# Substitutions in a minibinder directed at a DUF3805 domain-containing protein

A surface that mixes carboxylates, exposed backbone and aromatic rings poses an awkward chemical problem: a binder must cover the nonpolar parts while compensating every polar group from which it strips water. The site considered here, on a DUF3805 domain-containing protein from Eubacteriales, was of this kind and consisted mostly of loops. Variants of a helical, 63-residue minibinder were ranked against it.

Target sequence: MLLKNENASIRLDFVSYEFPETEYGMDEYDKNWLQLRCTWVDEDGYTHKDSNACLLAQELAGMNAGLKVLAAGIKDRYDCDFISSDLSLFAWAEGELFRVYISFYLPNTMDGDDTAELNCTLTGPELKALIEDLDQACARFPERK

Starting binder sequence: PTKAEIHKAKEHALANALFAGAPKAELRRLLDAYRDFVETTGVGPGLVGKFKQLAHRVEKRLQ

Co-folded model of the target and the binder:
Amino acid sequence: MLLKNENASIRLDFVSYEFPETEYGMDEYDKNWLQLRCTWVDEDGYTHKDSNACLLAQELAGMNAGLKVLAAGIKDRYDCDFISSDLSLFAWAEGELFRVYISFYLPNTMDGDDTAELNCTLTGPELKALIEDLDQACARFPERK
Amino acid sequence: PTKAEIHKAKEHALANALFAGAPKAELRRLLDAYRDFVETTGVGPGLVGKFKQLAHRVEKRLQ
């Protein structure tokens, strides 16, 4: 999924499950951690790339459902409710447009303190396109068991 | 509450305290409570990894 404004962008790629389904010692959530790859182009034009397994497959589905409810005008806001604080996404209606805030923690930077962060505005068609990307991600990474 | 819900509550409380610039004593208290939960409840490697990431960030602040 790609979010951008005039000066910066964040791309999240849904790469894989973090653990194989047959891994031993897993709890009921370990089957469902998803490895996300973040590509962040900051306001100065520098590109930052990192990975973080910070979203459950069921949380991806919940976010997509929440954005659909927002896009349909049934609710005026979506607030994430993720088990990890390393990814946050908030979206809300503002007139005919949609405001989106996203943050993503980059754990493997040299300083270990970098968070990709972006505010942007989407049209209805742009929000629909985002939801279509998330539909594809949900189809690739269903909740296991 | 489930193990995941308890983990979320402790993780978010510690993360929020860290971002808010809470006193070192409060950060240490929250970190110790979260570590105790992880060590005593038999959580899987995914939640252990999430704990270790946040604990490392907090421990740098406590130096």

All structures, and all judgments of whether a change helped binding, were computed rather than measured. Each candidate was built from and compared with the baseline, meaning the best design up to that point.

In the starting model, helix 1 of the binder laid K8, E11 and H12 along the target loop running from D81 to D86. The binder's G44, P45 and G46, at the entrance to helix 3, met target D27, F19 and D30. Further along that helix, K50 reached target E18, W33 and A53, while binder Q53 and R57 lay near target D86, Y105 and P107.

## E11L

Here E11L, in helix 1, lowered predicted binding. The glutamate had hydrogen-bonded to both the backbone and the side chain of target S85. Leucine can make neither bond, and the candidate could not be placed on the target with confidence. Those bonds apparently mattered more than any repulsion between the glutamate and nearby target D86.

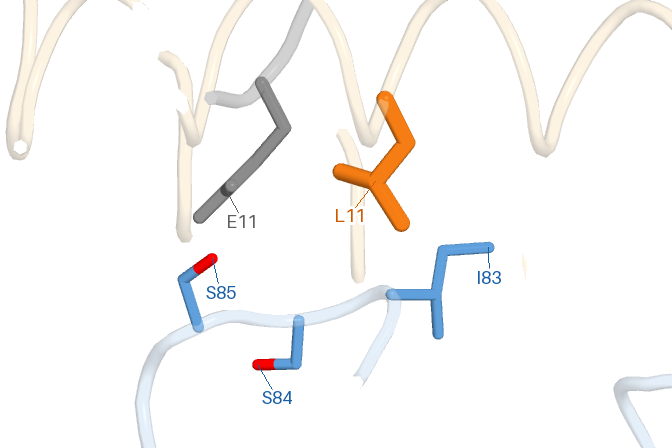
E11L beside target I83, S84 and S85, with the old side chain in gray, the new one in orange and target residues in blue. These views use one predicted model apiece and draw its polar contacts as dashes; some don't hold up in repeat predictions, and the text doesn't count them.

## K50A

With K50A in helix 3, the binder was expected to bind the target less well. The lysine had formed a salt bridge with target E18, rested against W33 and hydrogen-bonded to the backbone of A53. A methyl group was probably too small to replace any of this, and no reliable binding arrangement emerged.

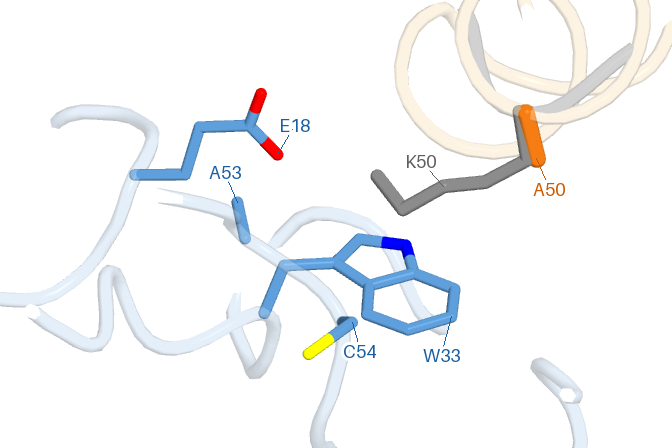
K50A superimposed on the earlier design's pose, with target E18, W33, A53 and C54.

## G44S

For the binder carrying G44S, modelled association was strongly disfavored relative to the baseline. This glycine, in the loop before helix 3, had made a backbone hydrogen bond to target D27. The serine variant's placement was uncertain, but the loop may have needed the close approach or backbone angles that glycine allows.

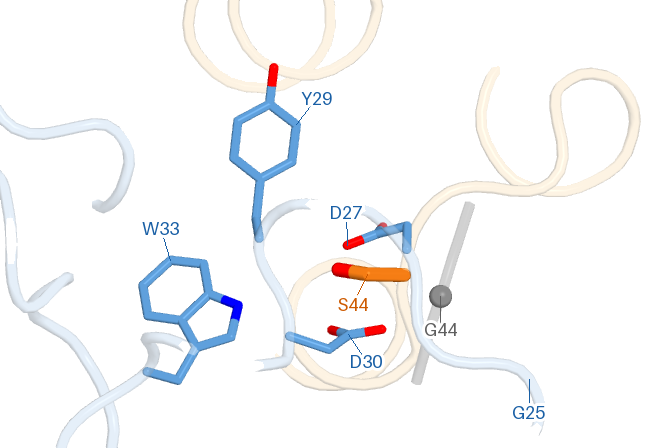
G44S overlaid on the earlier design's pose, near target D27, Y29, D30 and W33.

## H12K

When H12K was made in helix 1, the binder was predicted to bind much better. The histidine had hydrogen-bonded to the backbone of target F82 and I83 and leaned on S85. Lysine kept the bond to F82 and added one to S85, perhaps because its flexible chain could position a charged donor among the loop's oxygen atoms.

Elsewhere, binder E11 settled against target S84 and was no longer close to D86, binder F19 met target S85, and binder R57 formed a salt bridge with target D86. This candidate became the baseline.

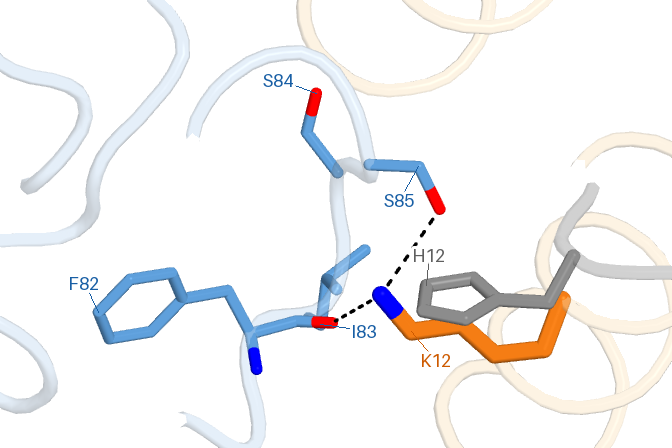
H12K alongside target F82, I83, S84 and S85.

## G49R

The complex bearing G49R, in helix 3, was predicted to be much looser than the baseline. Glycine had made no lasting contact, whereas arginine paired with target E18, packed against A53 and bonded to its backbone. However, binder K12 exchanged its bonds to target F82 and S85 for a salt bridge with D81, and binder F19 left target S85. The disturbance along helix 1 may have outweighed the local gain, and the substitution was not kept at this step.

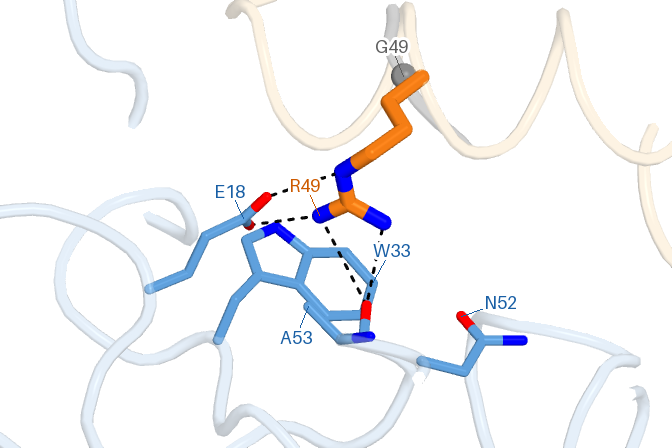
G49R with target E18, W33, N52 and A53.

## K50M

Here K50M sharply lowered computed binding. Methionine preserved the packing on target W33 and also reached I83 and S84, but it gave up the salt bridge to E18 and the bond to the A53 backbone. Binder F19 also lost touch with target S85. With glycine at binder position 49, there was no neighboring side chain to take over the lysine's polar role, which may explain why extra packing did not suffice.

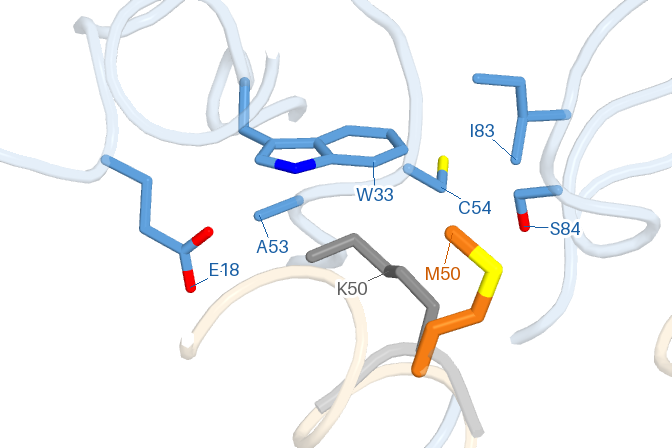
K50M among target E18, W33, A53, I83 and S84.

## T41S

With T41S in place, the binder was predicted to bind about as well as before. Neither threonine nor serine at this loop position engaged the target consistently, so the missing methyl group presumably mattered little. The baseline retained threonine.

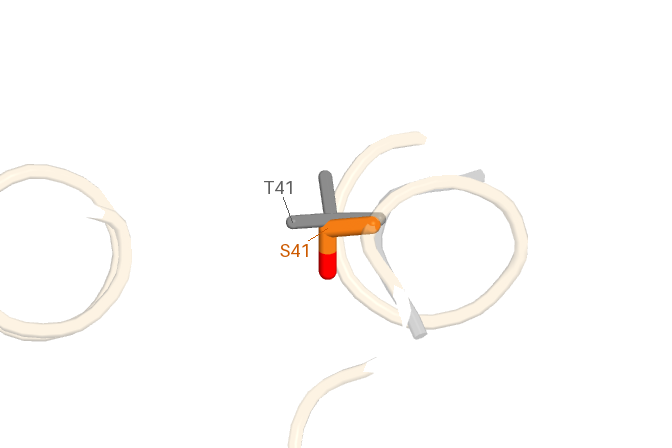
T41S, with no target residue near enough to be drawn.

## G49R and Q53N

For the binder carrying both G49R and Q53N, predicted association was favored over the baseline. Binder R49 again engaged target E18 and A53. One helical turn away, the glutamine had hydrogen-bonded to target N52 and D86 and packed against Y105 and P107; the shorter asparagine kept only the D86 and Y105 contacts. Binder K12 again switched to target D81.

Since G49R alone had fared badly on the same baseline, the shorter amide seems to have helped the interface accommodate arginine, although the contacts did not reveal how. Q53N was not examined alone. Both substitutions were carried forward.

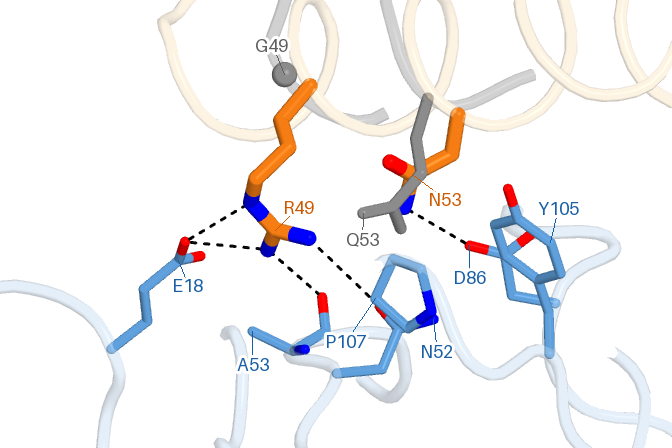
Q53N and G49R with target E18, N52, A53, D86, Y105 and P107.

## G46R

When G46R was introduced, the binder was expected to bind far worse. The glycine, near the start of helix 3, had hydrogen-bonded through its backbone to target D30. Although arginine might seem suited to an acidic neighborhood, its bulk probably prevented this close approach, and the modelling yielded no dependable complex.

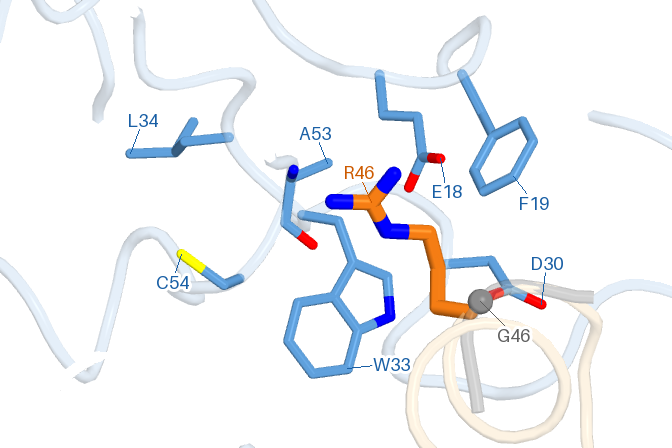
G46R placed on the earlier design's pose, among target E18, F19, D30 and W33.

## E11N and G44S

The complex bearing E11N and G44S was computed to be much looser than the baseline. Asparagine only grazed target I83, S84 and S85, forfeiting the glutamate's hydrogen bonds. Serine bonded to target D27 and D30, but the adjacent binder P45 lost its packing on D30. Both positions had already proved sensitive, so the penalty could not be assigned to one substitution.

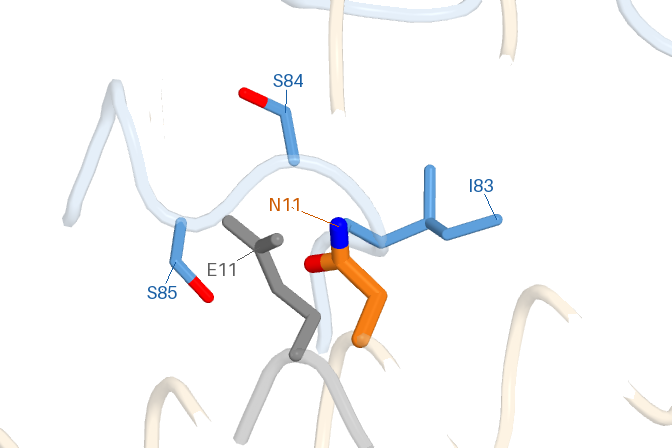
E11N next to target I83, S84 and S85.

## K12H

Here K12H, restoring the starting residue, lowered predicted binding. Histidine made a hydrogen bond to the backbone of target F82 in place of the lysine's salt bridge with D81, and binder K8 lost its packing and backbone hydrogen bond with that aspartate. The result again suggested that a flexible cation suited this acidic loop better than a largely neutral ring.

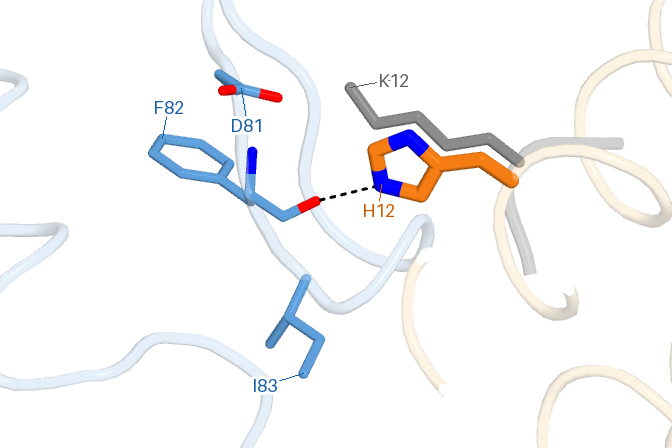
K12H facing target D81, F82 and I83.

## N53L

With N53L in helix 3, the binder was predicted to hold the target much more weakly. Asparagine had bonded to target D86 and rested on Y105, while the similarly sized leucine merely brushed these residues and their neighbors. Binder R57 also lost its salt bridge to target D86. A nonpolar group was probably a poor companion for that carboxylate.

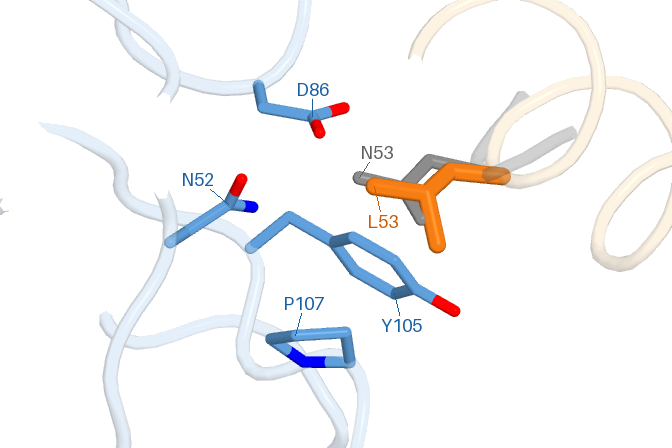
N53L with target N52, D86, Y105 and P107.

## L47I and L54V

For the binder carrying L47I and L54V, both in helix 3, computed association was strongly disfavored. Packing at binder position 47 shifted from target W33 to Y29, while position 54 remained at the fringe of target S85. Binder H7 gained contacts with target Y29 and I83, but binder P45 came away from target D30. Two β-branched residues may have strained the helix or altered its seating; their separate effects were not resolved.

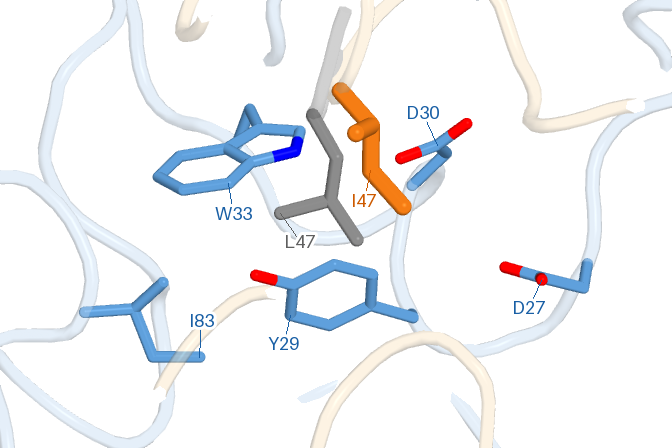
L47I near target Y29, D30, W33 and I83.

## L47K

When L47K was made, the binder was predicted to bind far worse. Leucine had lain against the indole of target W33, and the lysine variant found no convincing pose. Placing a charge in this hydrophobic contact plausibly carried a desolvation cost that was not repaid.

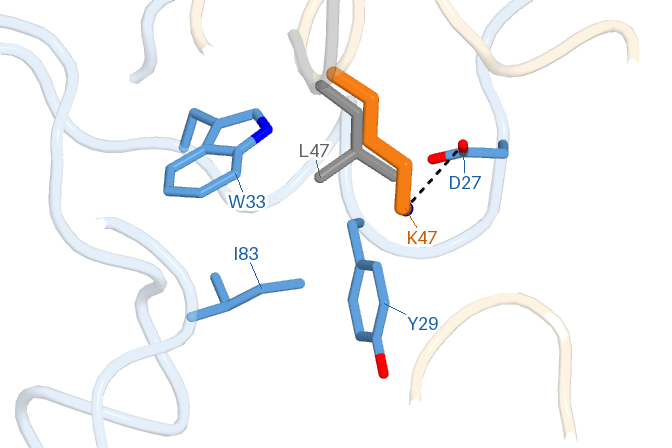
L47K with target D27, Y29, W33 and I83.

## K8Y

The complex bearing K8Y, in helix 1, was modelled as looser than the baseline. Tyrosine still packed on target I83 and made a hydrogen bond to D81, but could not reproduce the lysine's salt bridge. Binder K12 also left target D81, bonding instead to F82, S84 and S85. The aspartate thus lost both cationic partners, a likely source of the penalty.

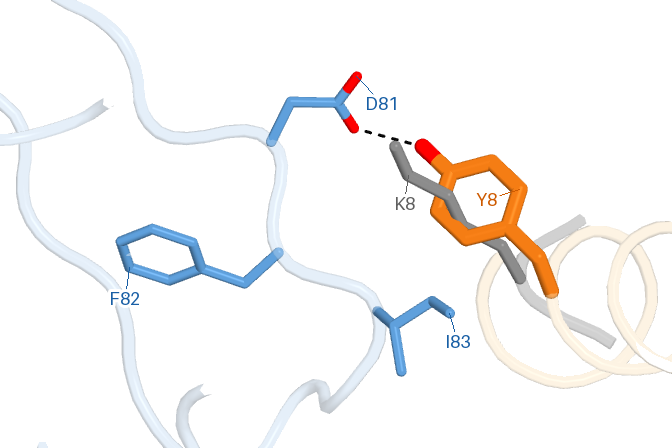
K8Y beside target D81, F82 and I83.

## K50W

Here K50W greatly reduced predicted binding. Tryptophan packed on target I83 and S84 and bonded to the I83 backbone, abandoning the lysine's contacts with E18, W33 and A53. The large, rigid ring may have been unable to fit the space beside target W33.

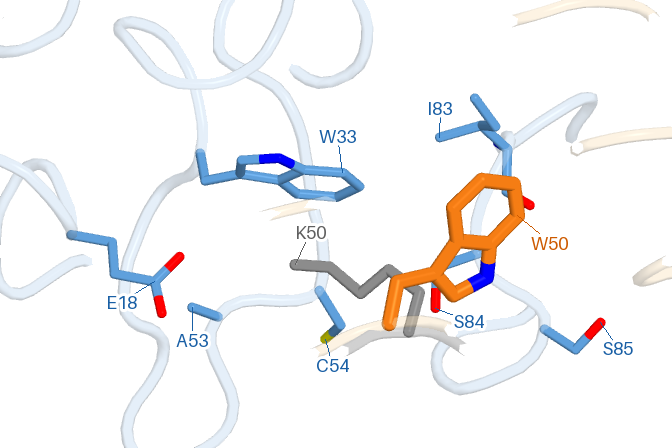
K50W among target E18, W33, A53, I83 and S84.

## K50V

With K50V in place, the binder was expected to bind much better. Valine retained the packing on target W33 and S84 without the lysine's polar contacts. Binder K12 returned from target D81 to F82 and S85, and binder E11 regained its contact with target S84.

Unlike the alanine and methionine candidates, this one had binder R49 to satisfy target E18 and A53. The lysine's charge had plausibly become redundant, allowing a compact hydrophobe to serve where tryptophan had been too large. Valine was not tried without R49, so that dependence remained an inference. K50V joined the baseline.

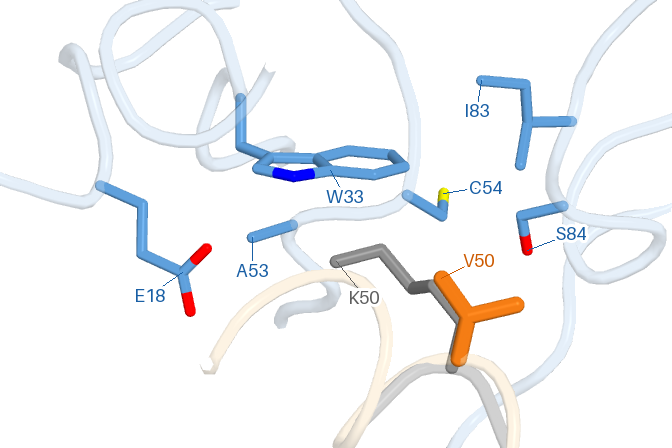
K50V with target E18, W33, A53, I83 and S84.

## P23S and V50K

For the binder carrying P23S and V50K, predicted association was strongly disfavored relative to the baseline. Loop position 23 had no persistent target contact with either residue. The restored lysine bonded to the backbone of target A53 without recovering the E18 salt bridge, and binder K12 again traded target F82 and S85 for D81. The preceding comparison pointed to the loss of valine, although an effect of P23S could not be excluded.

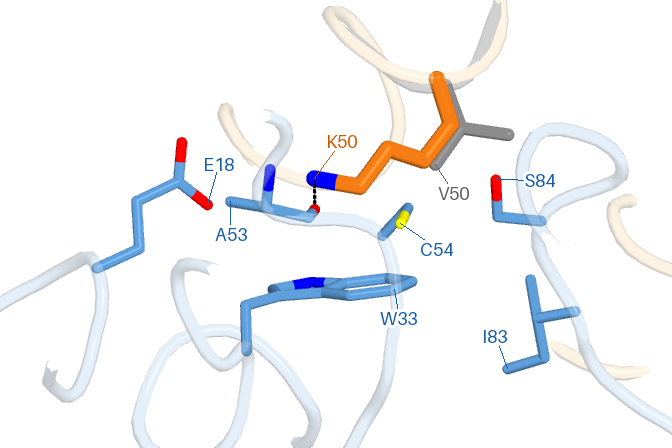
V50K near target E18, W33, A53 and S84.

## L47P

When L47P was introduced, the binder was computed to bind far worse. In this baseline the leucine rested on target Y29, whereas proline made no sustained contact. Binder G44 also lost its bond to target D27, and binder F19 its packing on target S85. Proline probably both removed a hydrophobic support and distorted the beginning of helix 3, and leucine was retained.

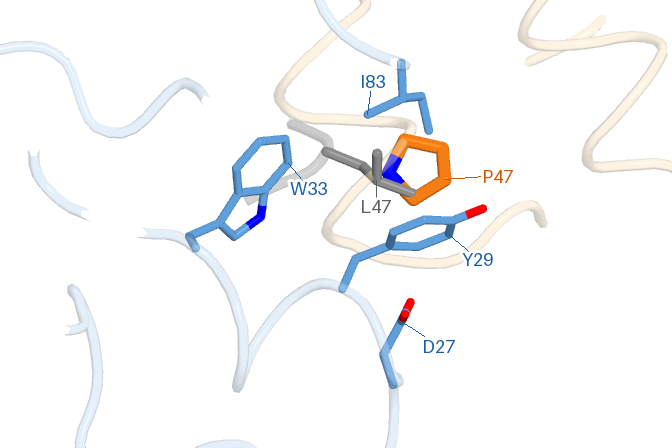
L47P with target D27, Y29, W33 and I83.

## H12K, G49R, K50V and Q53N combined

The highest-ranked design carried these four substitutions. It was predicted to bind far better than the starting design, and its interface was modelled with confidence.

Its sequence was: PTKAEIHKAKEKALANALFAGAPKAELRRLLDAYRDFVETTGVGPGLVRVFKNLAHRVEKRLQ

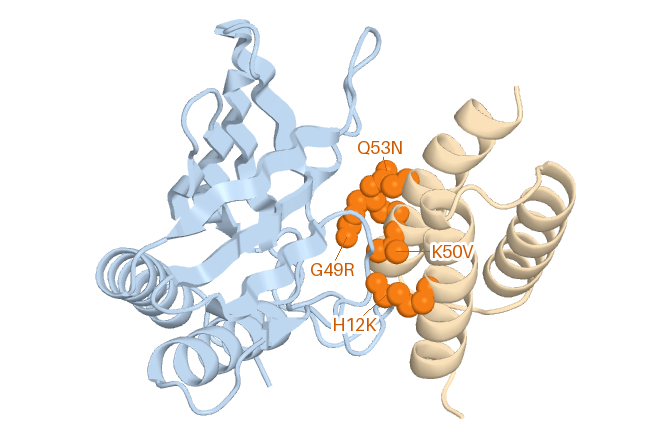
The whole final complex, with the target in pale blue, the binder in pale orange and the side chains that differ from the start as orange spheres.

On helix 1, the predictions favored long polar side chains facing the target's D81–D86 loop: lysine at binder position 8 to pair with D81, glutamate at 11 to hydrogen-bond with S85, and lysine at 12 to reach S85 and the F82 backbone. Around the start of helix 3, they favored glycines at 44 and 46, whose backbones met target D27 and D30, and leucine at 47 against target Y29 or W33.

Further along helix 3, the preferred residues came as a set: arginine at 49 for target E18 and A53, compact valine at 50 for target W33 and S84, and asparagine at 53 for target D86 and Y105. Binder R57 and K60 added salt bridges to target D86 and D114, although neither was varied.

The predictions argued against adding side chains at binder positions 44 and 46, replacing polar groups with leucine at 11 or 53, putting lysine or proline at 47, or crowding 50 with a large ring. They also cautioned against judging a substitution by its new contacts alone, since R49 touched the same target residues in a favored candidate and in a strongly disfavored one.